The target was a DUF3168 domain-containing protein, possibly a single domain of a longer chain, and the binder was a nanobody.

Target sequence: MNLSDVSGIVYNRVLANLPVEITPDRFVIASGGLPDDTTEKPGLILTHNPGPWAITTLGGEGVCRRRLRTGNVFLQVRTPAQYGMDTLSIDIADRLARLFEGIWQDRPLIYTDVDVRYQGRDNSWFLTNTVITYEFEEIY

Starting nanobody: EVQLVESGGGLVQTGDSLRLSCAASGSLAEATVTAWFRQAPGKQRELVARVASSGETGYADFAKVRFTISRDTAKQTVYLQMSSLRPEDTAVYYCAVFIGAASYWGQGTQVTVSS

Here is the predicted structure of the unmutated complex.
């Protein structure tokens, strides 16, 4: 498993359990562009923010074969502000967070924390993030 | 790559039932989500129903009671059973398959419901 696999693993987990308000065609990985902003329907954007490496302590070649990779995946829920309330984006983000709470994992990827962070209004959108903290052990 | 062909559309009357079929050229077992969408003239495309690889289904509010999505993996076919059809169900119905971030779409089949 490589660091570049993280987005796909998280994307597949969310896609398989997608809240009904988010249709599959409006769930995108940010590196592939943004959803069509001319529609007034909810959207979901996945962004991966890799974190620091775990410490490797050995100086000898071939002696240390493990490292801990960490980081965050952001699931940004966007709901049209014309709905008049920000609770929909928060509610969708909360339901997404439940996919990653407790001991959930997609081995070798382990979800170590999940949080819901309301970001407020950005022009025509209410924005709320589900923030997933992950780790995985890499053997090299 | 997956090719999808919809069939089963046509002209029906209010209250009729209709079953749409979507034949896939590849294995539906590889699909994370299989879905039906519809688009009426001058309107945005909207989800009708979806089925996940787990078998879990989801429906738009207008479809929850009247429509049923199902999958026959032996025949590589996805179905949409529509009942109690209304004029507002008139649209082109599209089958779609999502494999990770990739999506594959059929050409659509016209459903027209007369009053």
């Amino acid at each position: 498993m490589n660091l570049s696999d993280v987005s796909g693993i998280v994307y597949n987990r969310v896609l398989a359990n997608l809240p009904v308000e988010i249709t599959p065609d409006r769930f995108v990985i940010a590196s592939g562009g943004l959803p069509d902003d001319t529609t007034e329907k909810p959207g979901l954007i996945l962004t991966h923010n890799p974190g620091p490496w775990a410490i490797t302590t050995l100086g000898g070649e071939g002696v240390c074969r493990r490292r801990l990779r960490t980081g965050n995946v952001f699931l940004q829920v966007r709901t049209p502000a014309q709905y008049g309330m920000d609770t929909l984006s928060i509610d969708i983000a909360d339901r997404l967070a439940r996919l990653f709470e407790g001991i959930w994992q997609d081995r070798p990827l382990i979800y170590t924390d999940v949080d819901v962070r309301y970001q407020g209004r950005d022009n025509s959108w209410f924005l709320t993030n589900t923030v997933i903290t992950y780790e995985f052990e890499e053997i090299y | 790559e997956v090719q999808l062909v919809e069939s089963g559309g046509g002209l029906v009357q209010t209250g009729d039932s209709l079953r749409l079929s979507c034949a896939a050229s590849g294995s539906l077992a590889e699909a994370t989500v299989t879905a039906w969408f519809r688009q009426a003239p001058g309107k945005q495309r909207e989800l009708v129903a979806r089925v996940a690889s787990s078998g879990e289904t989801g429906y738009a509010d207008f479809a929850k009671v009247r429509f049923t999505i199902s999958r026959d993996t032996a025949k590589q076919t996805v179905y949409l059973q529509m009942s109690s059809l209304r004029p507002e169900d008139t649209a082109v119905y599209y089958c779609a398959v999502f494999i990770g971030a990739a999506s594959y779409w059929g050409q659509g089949t016209q459903v027209t419901v007369s009053s």

The site covered a helical stretch (Tyr11, Asn12, Leu15, Ala16, Asn17), the following loop (Leu18, Pro19, Val20, Thr23, Pro24, Asp25), Ile29 in a strand, and loop residues Asp36, Thr38, Thr39 and Lys41. Numbering ran sequentially along each chain, without an antibody scheme. Binding was never measured; all structures and outcomes here came from computational prediction. Each design was made from the parent sequence, the best one available at the time.

Computed against the parent sequence, F98M was strongly negative for binding. In the binder's CDR3, Phe98 had rested against the target's Pro24 and Asp25. With methionine, the complex could not be modelled reliably. A flexible chain may have been a poor substitute for a flat ring against proline.

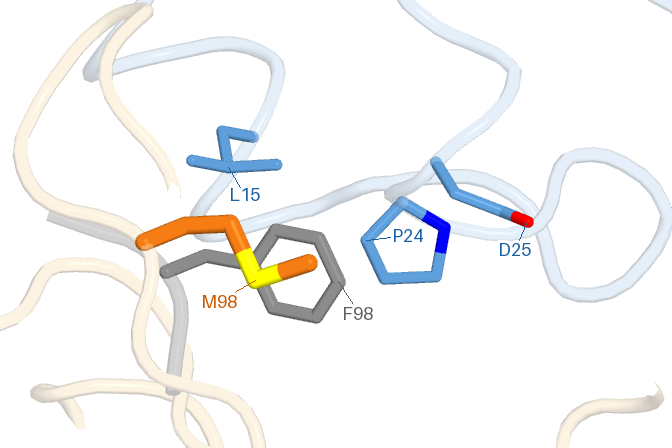
F98M near target Leu15, Pro24 and Asp25, with the old side chain in gray, the new one in orange and target residues in blue. Throughout, dashed lines are the polar contacts of just the one model drawn; some don't hold up in repeat predictions, and the text doesn't count them.

Given F98G, the design was expected to fall far short of the parent sequence. Glycine left no side chain to meet target Pro24 and Asp25, and no dependable binding geometry emerged.

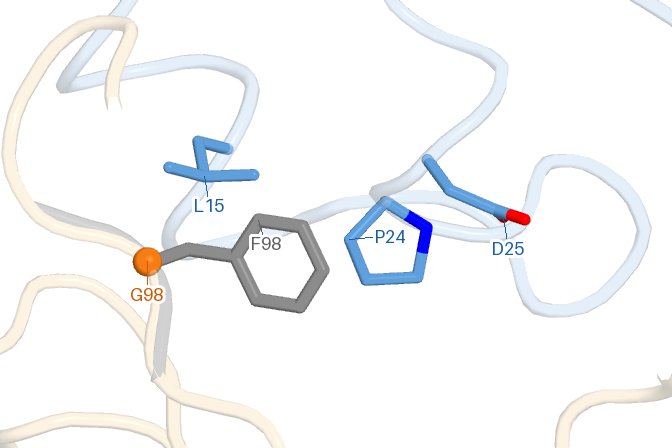
F98G overlaid on the parent's pose, near target Leu15, Pro24 and Asp25.

F98S greatly weakened predicted affinity, and the nanobody's placement became uncertain. Small, polar serine probably could not cover the surface of target Pro24 as the ring had.

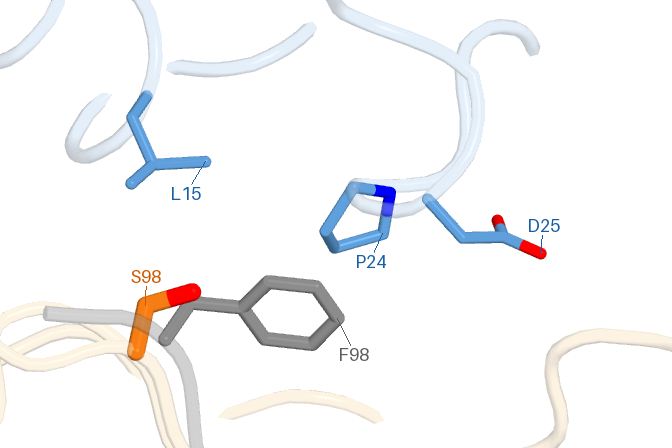
F98S overlaid on the parent's pose, near target Leu15, Pro24 and Asp25.

F98R likely made the nanobody a much looser binder. Arginine could in principle have paired with target Asp25, but no credible complex formed, suggesting that charge could not replace the ring's packing.

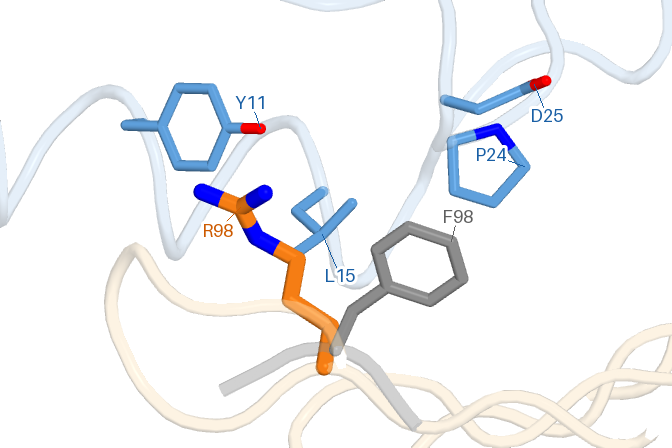
F98R overlaid on the parent's pose, near target Tyr11, Leu15, Pro24 and Asp25.

With F98L installed, the design was predicted to be a far inferior binder, again without a settled position on the target. Leucine was hydrophobic but branched, so nonpolar character alone seemed insufficient beside target Pro24 and Asp25.

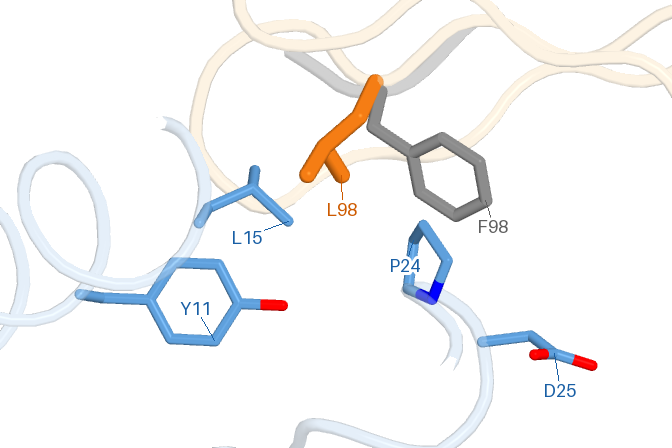
F98L overlaid on the parent's pose, near target Tyr11, Leu15, Pro24 and Asp25.

The computed effect of T32L was positive for binding. In CDR1, Thr32 had contacted Leu15 and Ala16 of the target helix, whereas Leu32 contacted Asn12 and Leu15. A fully nonpolar side chain plausibly suited Leu15 better, while its length gave access to Asn12, a turn away. This design became the parent sequence.

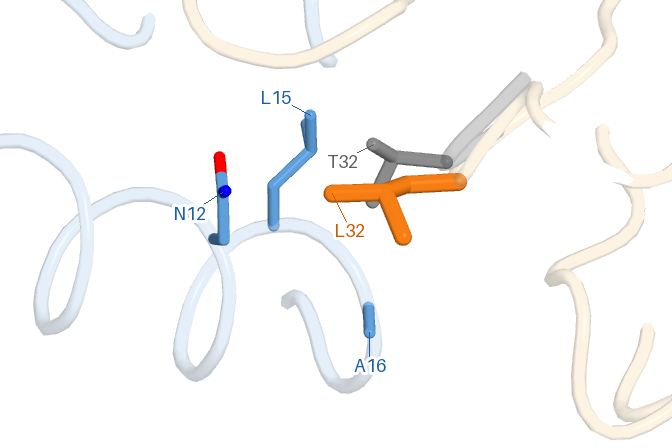
T32L beside target Asn12, Leu15 and Ala16.

Given L32V, the design was expected to roughly equal the parent sequence. Valine gave up target Asn12 and lay against Leu15 and Ala16, as threonine had. Reaching Asn12 thus appeared dispensable, and the earlier gain more likely came from putting a nonpolar group against Leu15. Leu32 was kept.

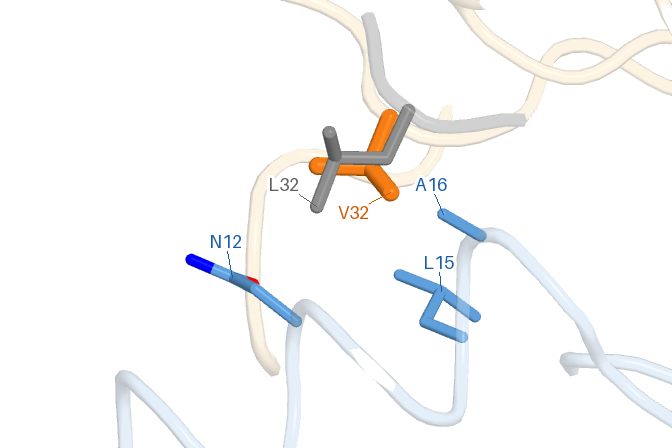
L32V beside target Asn12, Leu15 and Ala16.

G100V sharply weakened predicted affinity. Gly100 in CDR3 had only grazed target Tyr11, Asn12 and Leu15, yet valine left the complex without a trustworthy model. There may have been no room for a side chain so near the helix, or CDR3 may have needed a backbone shape that glycine adopts easily.

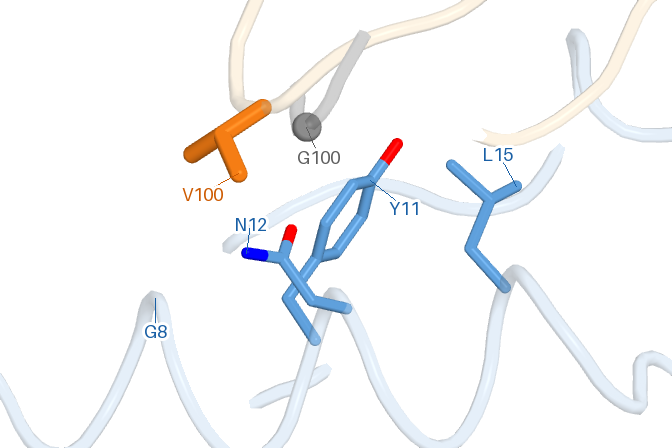
G100V near target Gly8, Tyr11, Asn12 and Leu15.

F98Y likely made the nanobody a looser binder, though the predicted loss was smaller than with the other replacements here. Tyr98 kept the contact with target Pro24 but lost Asp25. The retained ring probably preserved the proline packing, while the added hydroxyl may have disturbed the fit.

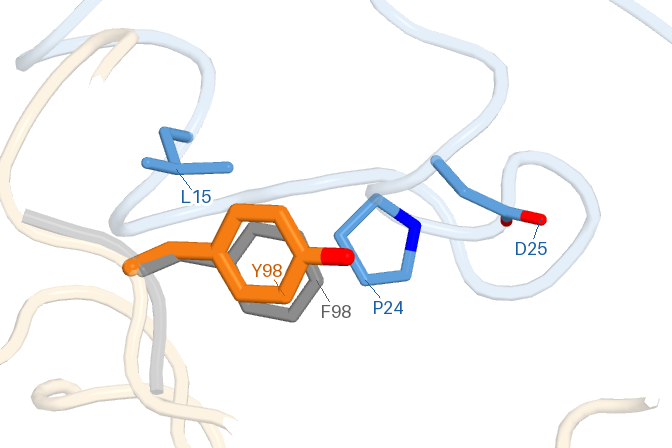
F98Y near target Leu15, Pro24 and Asp25.

With A52Y installed, the design was predicted to be a superior binder. Ala52 in CDR2 had made only marginal contact with target Ala16 in the parent sequence. Tyr52 lay against Ala16 and Leu18 and hydrogen-bonded to the Leu18 backbone. The binder's Arg50 moved its backbone hydrogen bond and its packing from target Leu18 to Val20, and binder Leu32 added a contact with Ala16. Filling space at the end of the helix probably helped, as these shifts may have. This design became the parent sequence.

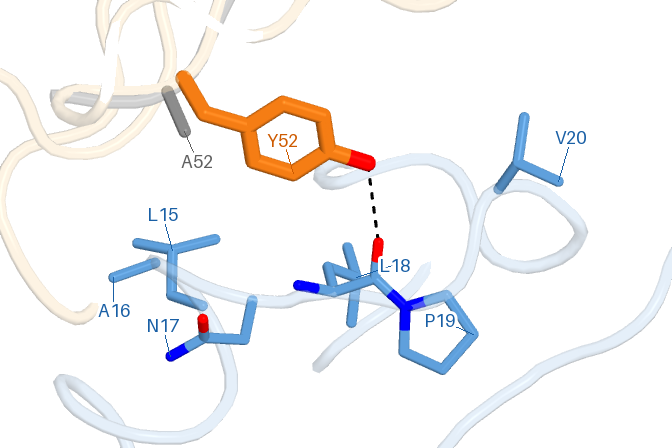
A52Y beside the target segment from Leu15 to Val20.

Computed against the parent sequence, T34S was essentially flat for binding. Neither threonine nor serine at this CDR1 position touched the target consistently, so losing a methyl group had little to disturb. The mutation was not adopted on its own.

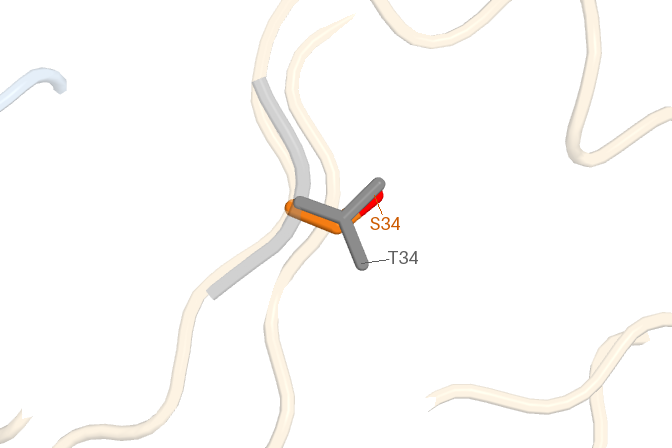
T34S, with no target residue close enough to be drawn.

Given T34S and Y52L together, the design was expected to surpass the parent sequence. Ser34 again made no lasting target contact. Leu52 sat against target Asn17, giving up tyrosine's contacts with Ala16 and Leu18 and its hydrogen bond. Binder Arg50 regained its hydrogen bond to the Leu18 backbone and lost those to the Val20 and Ile22 backbones.

Since T34S alone had been neutral, Y52L was the likelier source of the gain, although it was not tested without Ser34. Leucine may have filled the space while leaving the Leu18 backbone to Arg50, but the contacts did not clearly explain the improvement. Both mutations entered the parent sequence.

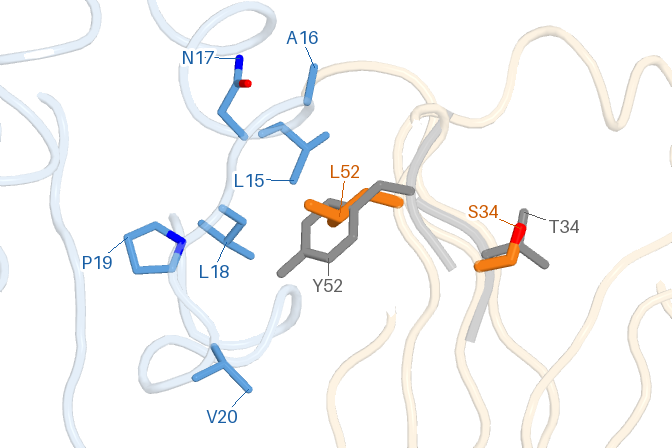
The Y52L and T34S design, with the target segment from Leu15 to Val20.

Y59N left predicted affinity about as it was. Tyr59 in CDR2 had only brushed target Val20, and Asn59 did the same, so the ring seemed to add little at this edge of the interface. Tyr59 stayed.

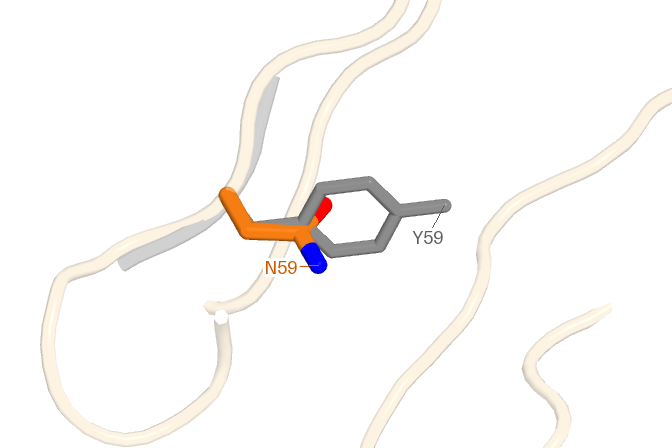
Y59N, with no target residue close enough to be drawn.

R50L likely made the nanobody a much looser binder. Arg50 in CDR2 had hydrogen-bonded to the backbone of target Leu18 and leaned on Val20; with leucine, no reliable complex was obtained. Leucine lacked both arginine's reach and its hydrogen bond donors, which probably mattered against a loop offering backbone carbonyls. The mutation was dropped.

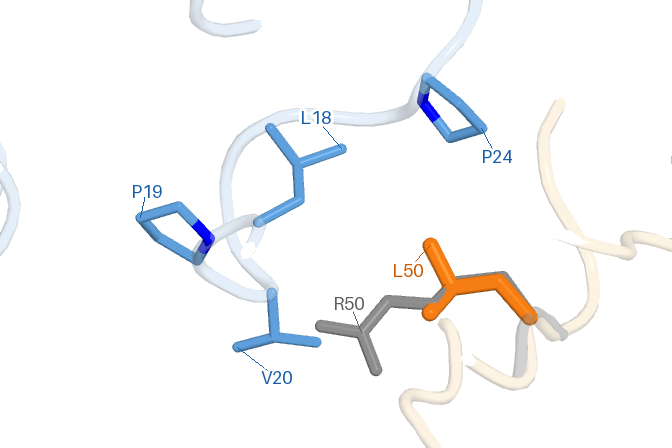
R50L overlaid on the parent's pose, near target Leu18, Pro19, Val20 and Pro24.

With F98S installed in the updated parent sequence, the design was predicted to be a far inferior binder. Phe98 had still been lying against target Pro24 and Asp25, and serine once more left the docking unresolved. The gains in CDR1 and CDR2 apparently could not compensate for the missing ring.

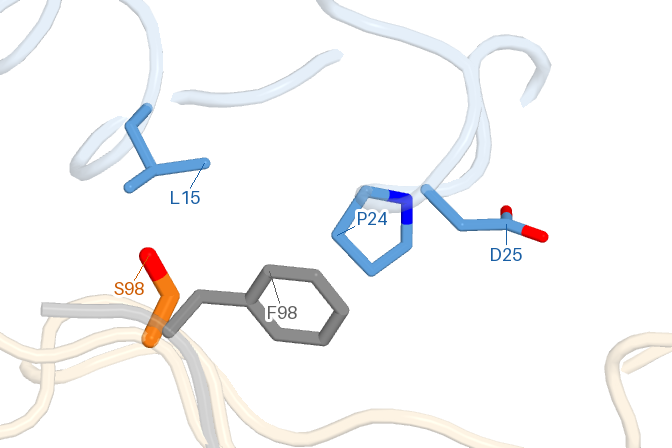
F98S overlaid on the updated parent's pose, near target Leu15, Pro24 and Asp25.

The best design overall carried T32L, T34S and A52L. It was predicted to bind far better than the starting nanobody, and its interface was modelled with confidence.

Final nanobody: EVQLVESGGGLVQTGDSLRLSCAASGSLAEALVSAWFRQAPGKQRELVARVLSSGETGYADFAKVRFTISRDTAKQTVYLQMSSLRPEDTAVYYCAVFIGAASYWGQGTQVTVSS

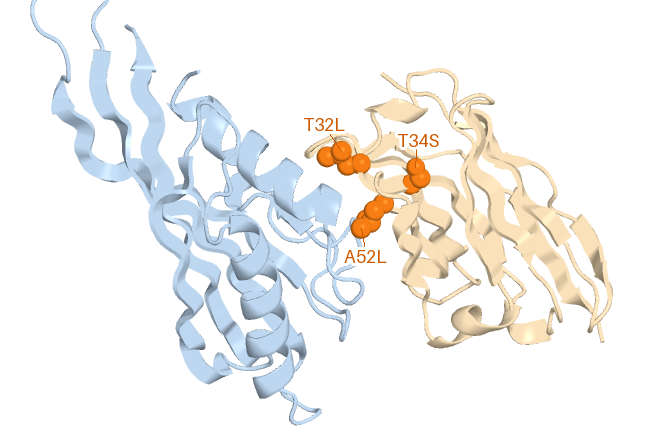
The whole final complex, with the target in pale blue, the binder in pale orange and side chains that differ from the start as orange spheres.

Against this target, the predictions favored phenylalanine at binder position 98, over target Pro24 and Asp25, and arginine at 50, hydrogen-bonded to the target loop's backbone. Along the target helix, they favored an aliphatic residue at binder position 32, leucine or valine, against Leu15. At binder position 52, tyrosine outperformed alanine, and leucine against target Asn17 did better still in the Ser34 design. Binder positions 34 and 59 tolerated the changes tried.

Several unmutated binder residues completed the modelled interface, so their individual worth was untested. Arg45 formed a salt bridge with target Asp25, which Phe37 and Trp105 also contacted. Gln44 hydrogen-bonded to target Thr38, Leu47 met Thr23, Val33 met Leu15 and Pro24, and Ala101 met Tyr11.

The predictions disfavored every replacement tried for binder Phe98, even tyrosine, as well as exchanging Arg50 for leucine or putting valine in place of Gly100 beside the target helix.